# Designing a minibinder for the copper resistance protein CopC

Target, CopC from Methylocystaceae: MRQTVIVALLASLYGAGGAQAHASLDHAEPRVGNTVSPAPSTVTLWFTQNIEQAFTTIAVFNSAGARVDIGGTHVSTEESRAQVRLKACPPGVYRVRWRALSVDTHKTEGSFTFVVSP

Starting binder: SDDDDDDDADESEVDPNGNWTNRYVSNADVVREIRDYLFRLAYRLLREVRANGGDEELIEFIRQIIEAVRIVARAATARSIAQLLQLKRILEAL

Predicted starting complex, target first:
Amino acid sequence: MRQTVIVALLASLYGAGGAQAHASLDHAEPRVGNTVSPAPSTVTLWFTQNIEQAFTTIAVFNSAGARVDIGGTHVSTEESRAQVRLKACPPGVYRVRWRALSVDTHKTEGSFTFVVSP
Amino acid sequence: SDDDDDDDADESEVDPNGNWTNRYVSNADVVREIRDYLFRLAYRLLREVRANGGDEELIEFIRQIIEAVRIVARAATARSIAQLLQLKRILEAL
């Protein structure tokens, strides 16, 4: 009876499958390597496939390695878009690190910089 | 440049500063990450159910999801990851 429920639960997963496409970073705001003014209040990433919110993250670091995003990456399933809010960002170099789990079950990661000018 | 007339227009896309995209995380690391998340979620739900009347059928169901997670997470394939994500949706609906 306990094993029967586990077997039934596992059998219900039988139809679960993954697609073969991968989520790649399509573009970003701020753009990869760009110099921006004024300081942005968000970092937004657009992906080529839909992504899973629970396993998709964006972190943003200043040149001293301190985190400047507020956390709580928001993912819009309709637009394959992930976003974080930033604390105040004085002029300097910032590094974005991201990880995204696509609905096709592949997890990818990337890193890029942008610059805030005076 | 002669052949690439607007070579300097795309310099921002090539990053000598270590920008990179599309590095894959191994399936084993993904399975471990999802498994650990599901265990944390499931054990939190167990505590909540026990604190709110201790519904024994729901407790047993959550324990069976935990066992399903353990079984599925033995493999590190695209299929096992998809199955873990389906178990995630079940737990989150509780």
């Amino acid at each position: 009876m306990r094993q029967t429920v586990i077997v039934a639960l596992l059998a219900s997963l039988y139809g679960a499958g993954g697609a073969q496409a991968h989520a790649s970073l399509d573009h970003a705001e701020p753009r990869v390597g760009n110099t921006v003014s004024p300081a942005p209040s968000t970092v937004t990433l657009w992906f080529t496939q839909n992504i899973e919110q629970a396993f998709t993250t964006i972190a943003v670091f200043n040149s001293a390695g301190a985190r400047v995003d507020i956390g709580g990456t928001h993912v819009s399933t309709e637009e394959s878009r992930a976003q974080v809010r930033l604390k105040a960002c004085p002029p300097g170099v910032y590094r974005v690190r991201w990880r995204a789990l696509s609905v096709d079950t592949h997890k990818t990661e990337g890193s890029f910089t942008f610059v805030v000018s005076p | 440049s002669d052949d690439d007339d607007d070579d300097d227009a795309d310099e921002s896309e090539v990053d000598p500063n270590g920008n990179w995209t599309n590095r894959y995380v191994s399936n084993a690391d993904v399975v471990r990450e999802i498994r650990d998340y599901l265990f944390r979620l499931a054990y939190r739900l167990l505590r909540e159910v026990r604190a709110n009347g201790g519904d024994e059928e729901l407790i047993e169901f959550i324990r069976q999801i935990i066992e399903a997670v353990r079984i599925v997470a033995r493999a590190a394939t695209a299929r096992s990851i998809a199955q873990l994500l389906q178990l995630k949706r079940i737990l989150e609906a509780l």

All structures here are computed, and every verdict on binding rests on a prediction about the interface, not a measurement.

## Step 1

Problem: The starting binder is the first reference. Its I34, in helix 2, rests against target F55. What does I34Y do?

Solution: It is predicted to impair binding severely, and the reference stays. No reliable complex emerges, probably because tyrosine is too bulky for the space beside F55.

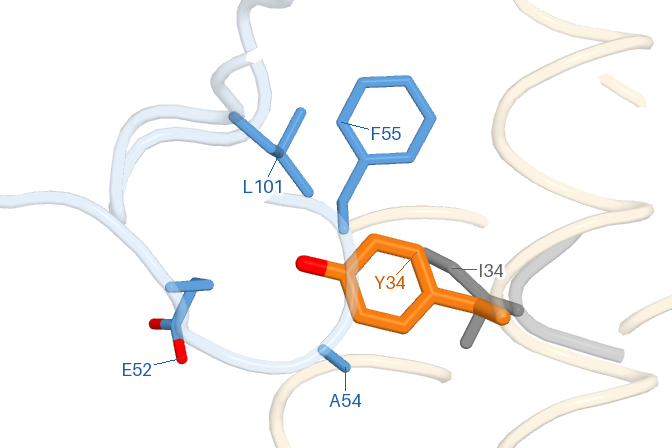
I34Y near target E52, A54, F55 and L101, with the old side chain gray, the new one orange and target residues blue. Only one of the repeated predictions is pictured each time, with dashes for its possible hydrogen bonds; the text follows the consensus of the predictions, so the two can differ.

## Step 2

Problem: Binder N17 hydrogen-bonds to target R95, R23 pairs backbones with target E109, E33 meets target F55 and K107, and R79 grazes target Y14 and A16. How do N17V, R23K, E33R and R79V fare together?

Solution: The variant comes out far behind in the prediction and is dropped. Its placement is uncertain. E33R may turn a salt bridge with K107 into repulsion, but no substitution is isolated.

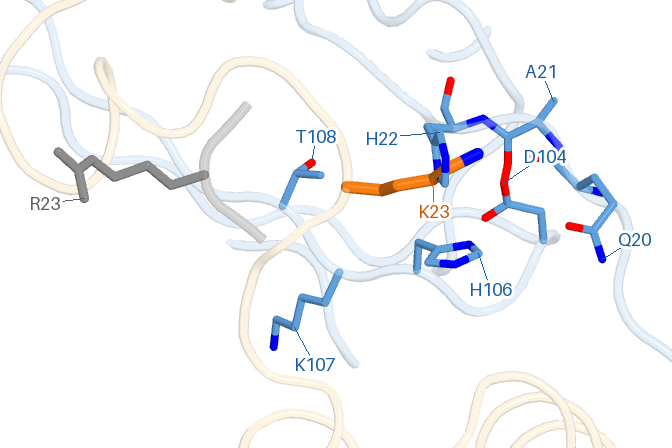
R23K overlaid on the reference pose, near target H22, H106, K107 and T108.

## Step 3

Problem: Binder Y37, in helix 2, lies against target A54 and F55, while I65, in helix 3, brushes target L9. What follows from Y37F and I65L?

Solution: The pair is predicted to be neutral and is not kept. F37 retains the same partners, suggesting the hydroxyl is dispensable. L65 settles against L9, while the binder's strand loses contacts with target W98 and E109.

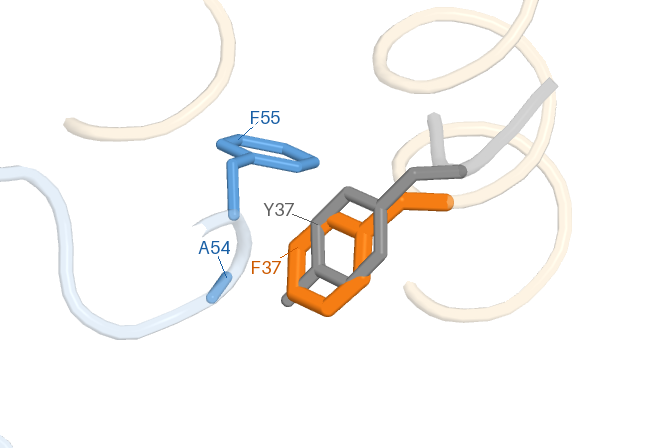
Y37F beside target A54 and F55.

## Step 4

Problem: Binder E33 meets target F55 and K107, V72 grazes target L10, L85 nestles against target E52, F55 and L101, and Q86 touches target L13. What happens with E33L, V72K, L85E and Q86K?

Solution: This is expected to be a much weaker binder and is discarded. No dependable pose is found. Plausibly, E85 puts negative charge into a largely hydrophobic site beside E52, though losing E33's salt bridge could also matter.

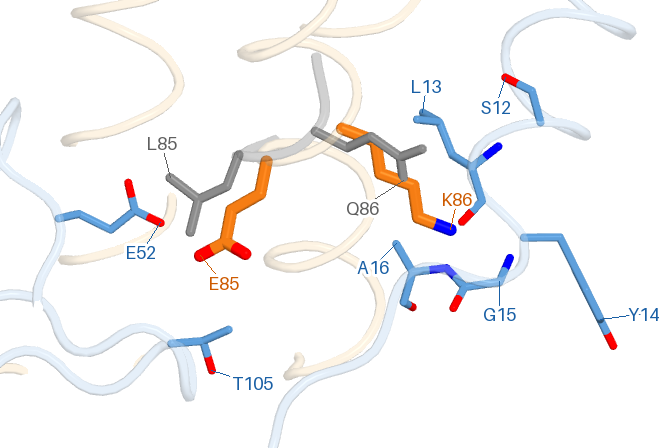
L85E and Q86K overlaid on the reference pose, near target L13, E52 and T105.

## Step 5

Problem: Binder Q83, in helix 4, leans on target L13. Does Q83E change anything?

Solution: Predicted binding is about the same, so the reference stands. E83 has no lasting partner, and contacts with target V5, I6 and W98 lapse elsewhere. These apparently contribute little here.

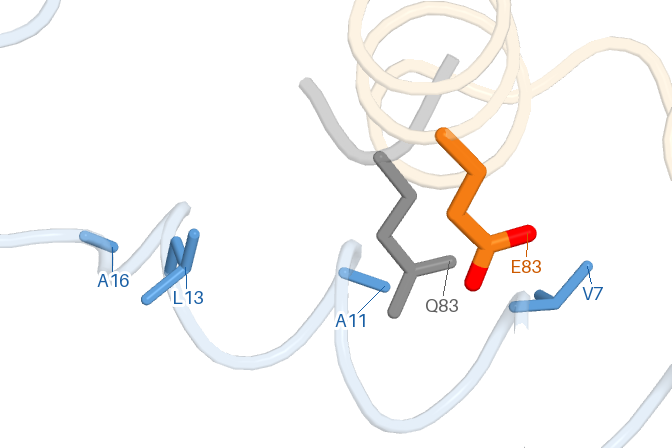
Q83E with target V7, A11, L13 and A16.

## Step 6

Problem: Binder Y37 contacts target A54 and F55, and A78, in helix 4, just reaches target T105. What do Y37F and A78V achieve?

Solution: They come out level in the prediction and are set aside. F37 again keeps its partners, V78 sits against T105, and binder E60 gains a salt bridge to target R2. Added contacts need not mean an advantage.

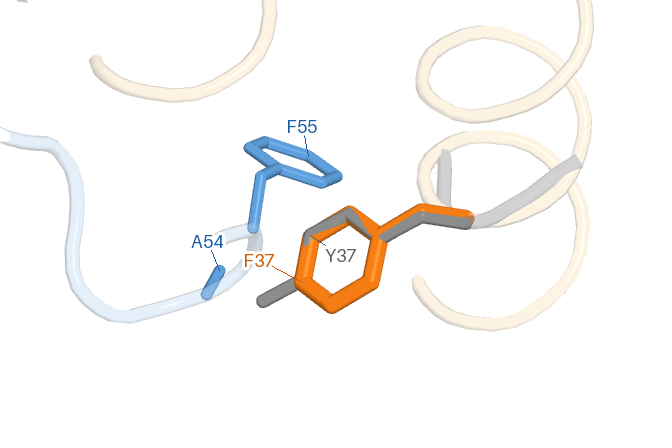
Y37F next to target A54 and F55.

## Step 7

Problem: Binder T21, in strand 2, touches target L25 and W98. What is the effect of removing a methyl group with T21S?

Solution: It is predicted to improve binding and becomes the reference. S21 hydrogen-bonds to target S111, including backbone to backbone. Binder N22 now reaches W98, and W20 reaches target V32, while N19 loses contacts. The smaller residue seems to let the strand settle differently along the target's strand.

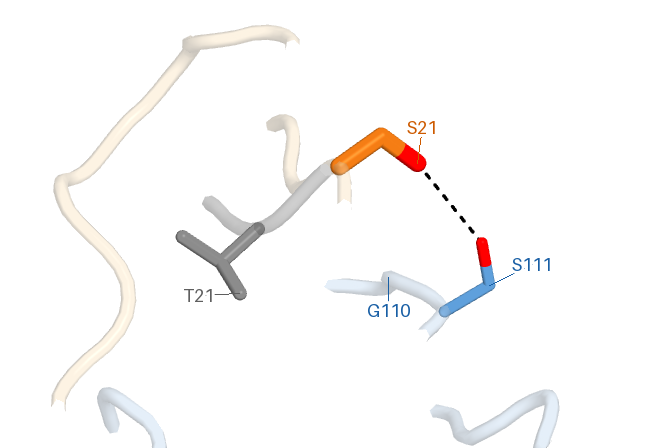
T21S near target G110 and S111, with the old binder overlaid on the new pose.

## Step 8

Problem: Binder D5 and D29 have no regular target partners, Q64 in helix 3 touches target V5 and I6, and A78 grazes target T105. How do D5A, D29E, Q64E and A78R fare?

Solution: The result is expected to be a stronger binder, and all four carry forward. R78 hydrogen-bonds to target T105, H106 and the D104 backbone, and E64 meets target R2, although some contacts with target I6 and L13 fade. A5 and E29 remain unengaged. Arginine's reach into this polar patch is a plausible cause, but it is not tested alone.

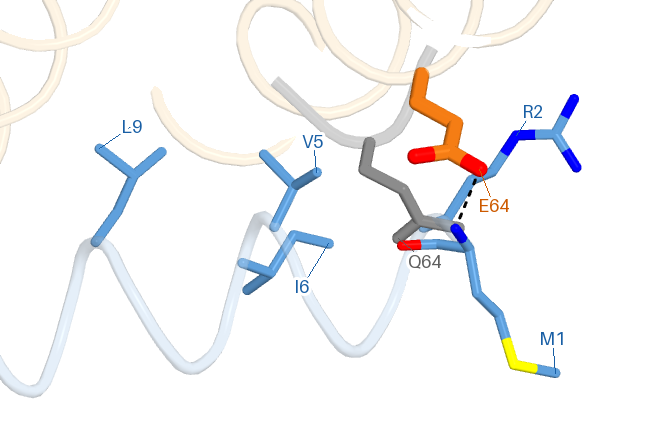
Q64E among target M1, R2, V5, I6 and L9.

## Step 9

Problem: Binder N22, in strand 2, lies against target W98, and I34 against target F55. What do N22I and I34V do?

Solution: The pair is predicted to be beneficial and makes the new reference. Both positions keep their partners. Isoleucine favors strands and may suit the tryptophan ring better, while valine fits the idea of limited room at 34. The credit cannot be divided.

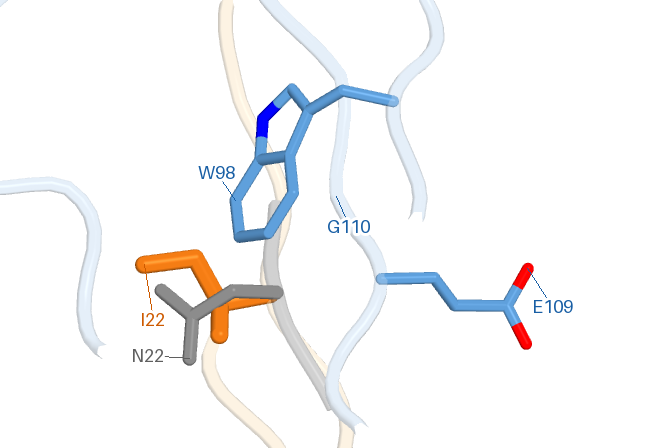
N22I near target W98, E109 and G110.

## Step 10

Problem: Binder E33 meets target F55 and K107. In helix 4, A82 brushes target T105, Q83 now touches target L10 and Y14, and L87 has no steady partner. What comes of E33R, A82M, Q83Y and L87V?

Solution: The set is predicted to be strongly deleterious and is dropped. The binder cannot be placed reliably. As in step 2, charge reversal beside K107 is a suspect, though added bulk at 82 and 83 could contribute.

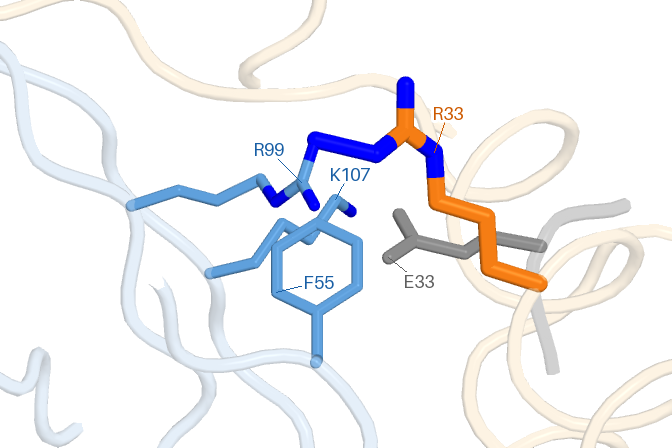
E33R near target F55, R99 and K107.

## Step 11

Problem: Binder Y24, in strand 2, sits against target H22 and T108. Does Y24F matter?

Solution: The prediction is essentially unchanged, and tyrosine stays. F24 keeps both partners and adds target H106, to which binder D8 also hydrogen-bonds. The hydroxyl appears unnecessary.

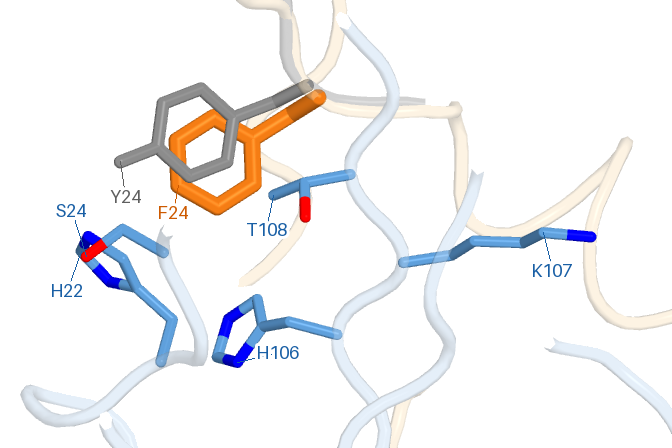
Y24F with target H22, H106 and T108.

## Step 12

Problem: Binder N19, in a loop, hydrogen-bonds to target T113, including between backbones. How does N19R compare?

Solution: It is predicted to be neutral and is not adopted. Only the backbone bond survives, which suggests the asparagine side chain adds little.

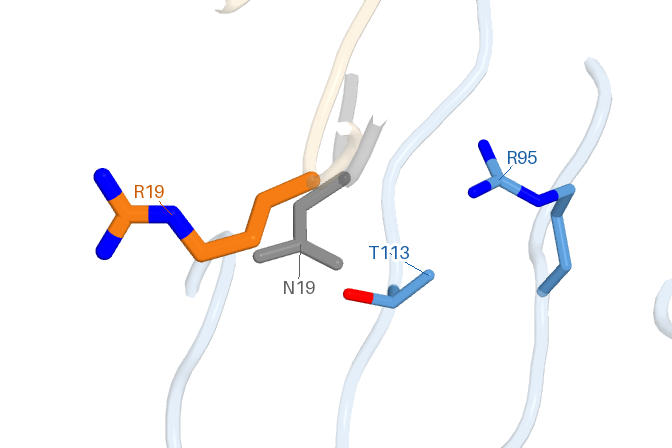
N19R beside target R95 and T113.

## Step 13

Problem: Binder V25, just past strand 2, pairs backbones with target K107 and lies against K107, T108 and E109. Binder Y37 contacts target A54 and F55. What happens with V25D and Y37M?

Solution: Binding is predicted to suffer badly, so the reference holds. No trustworthy pose results. Aspartate may be repelled by E109, and methionine lacks the ring shared by tyrosine and phenylalanine. Either could be responsible.

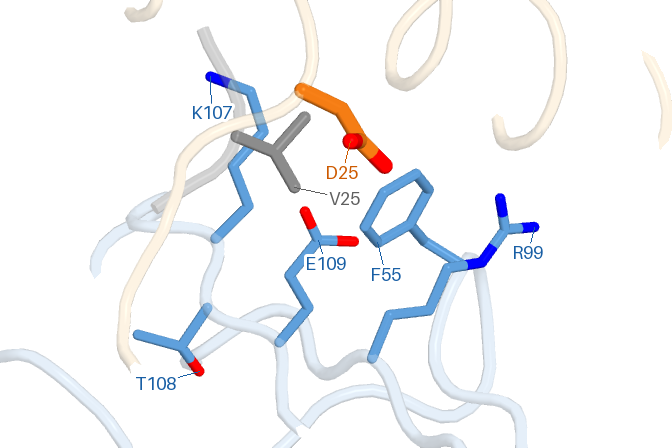
V25D near target K107, T108 and E109.

## Step 14

Problem: Binder R23 pairs backbones and forms a salt bridge with target E109, A68 grazes target I6, L85 contacts target E52, F55 and L101, and R89 forms a salt bridge with E52. What do R23H, A68F, L85W and R89H do?

Solution: The variant falls far behind in the prediction and is discarded. F68 rests on I6, and W85 adds target T105. However, neither histidine keeps its salt bridge, and binder K88 loses its own to E52. Lost charge pairing and crowding by tryptophan probably outweigh the extra packing.

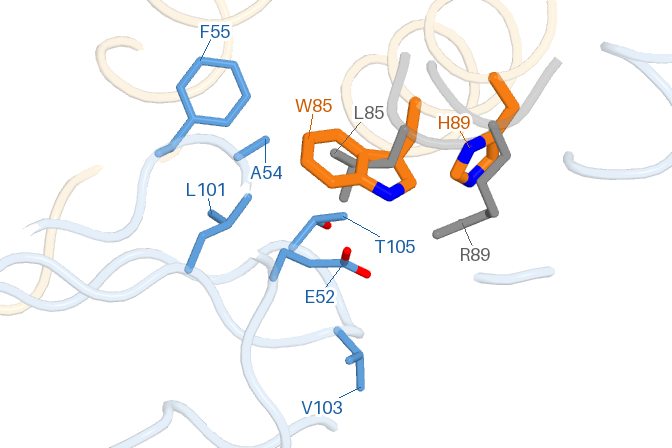
L85W and R89H near target E52, F55, L101 and T105.

## Step 15

Problem: Binder Y24 touches target H22 and T108, E60 and E64 meet target R2 (E64 through a salt bridge), and R79 lies against target Y14. How do Y24R, E60R, E64K and R79Q fare?

Solution: This is expected to be an equally strong binder, and the reference remains. R24 contacts target H22 and H106, while the other three lose their partners. The R2 and Y14 contacts therefore seem expendable, unless R24 compensates.

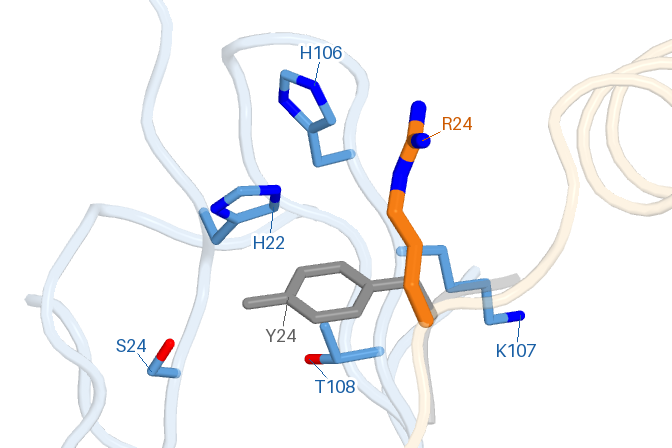
Y24R with target H22, H106 and T108.

## Step 16

Problem: Binder S21 hydrogen-bonds to target S111, Y24 touches target H22 and T108, E33 meets target F55 and K107, and R79 touches target Y14. What follows from S21N, Y24L, E33M and R79N?

Solution: They are predicted to impair binding and are not kept. N21 preserves the S111 bonds, L24 trades T108 for target H106, and N79 loses Y14. M33 touches its old partners without the salt bridge. Since step 15 tolerates similar changes at 24 and 79, that missing bridge is a likely cause.

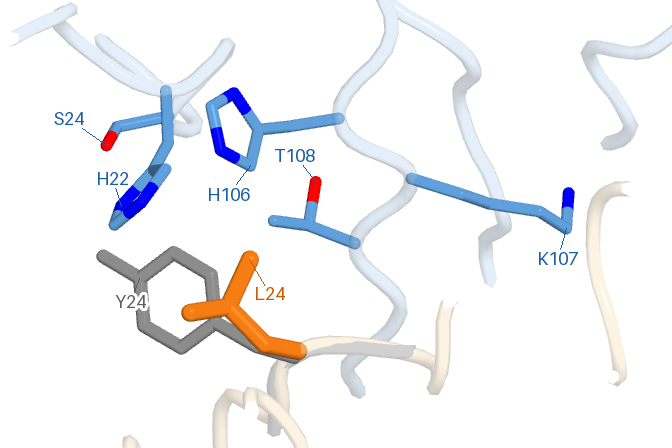
Y24L with target H22, H106 and T108.

## Step 17

Problem: Binder D8, in helix 1, only skims target H106. What does the longer side chain of D8E do?

Solution: It ties in the prediction, so aspartate stays. E8 finds no lasting partner, and binder E64 loses packing against target R2. Position 8 looks peripheral.

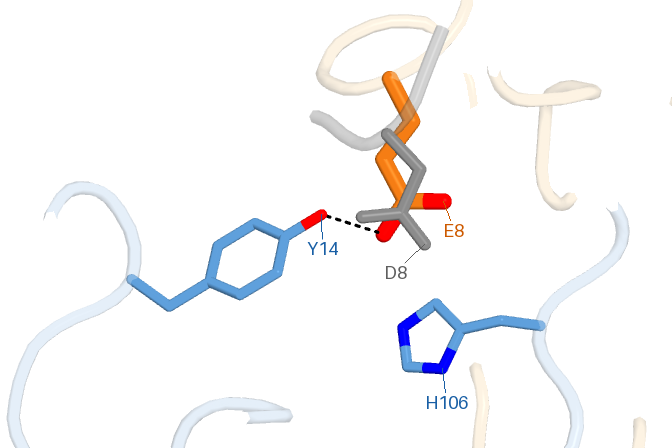
D8E with target Y14 and H106, the old binder overlaid on the new pose.

## Step 18

Problem: Binder N19 makes backbone and side-chain hydrogen bonds with target T113. How does N19S fare?

Solution: Predicted binding hardly moves, and the reference stays. S19 keeps just the backbone bond, and binder D8 gains a hydrogen bond to target H106. As with arginine, the backbone seems to do the work.

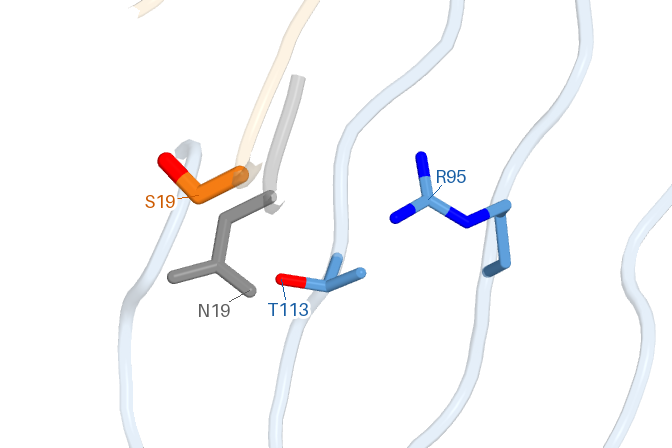
N19S beside target R95 and T113.

## What the predictions favor

The best design comes from step 9 and carries D5A, T21S, N22I, D29E, I34V, Q64E and A78R. It is expected to be a much stronger binder than the start.

Final binder: SDDDADDDADESEVDPNGNWSIRYVSNAEVVREVRDYLFRLAYRLLREVRANGGDEELIEFIREIIEAVRIVARAATRRSIAQLLQLKRILEAL

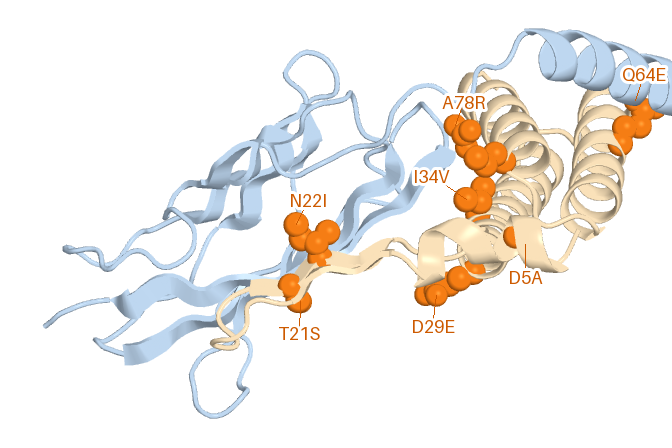
The whole final complex, with the target pale blue, the binder pale orange and side chains that differ from the start as orange spheres.

The predictions favor a binder whose residues 19 to 25 pair backbones with target T113, S111, E109 and K107. Serine at binder position 21 is the only gain shown in isolation. The best design also has isoleucine at 22 against target W98, arginine at 23 beside target E109, and valine at 25. Binder positions 19 and 24 accept varied side chains.

Around target F55, the favored binder residues are a modest aliphatic at 34, an aromatic at 37 and leucine at 85. Complementary charges border this patch: binder E33 faces target K107, and binder K88 and R89 face target E52. Binder R78 adds hydrogen bonding at target H106, while contacts with the target's N-terminal helix seem less important.

The clearest thing to avoid is tyrosine at binder position 34. On evidence from combined substitutions only, the predictions also disfavor replacing E33, acids at 25 or 85, tryptophan at 85, and giving up the salt bridges to target E52 and E109.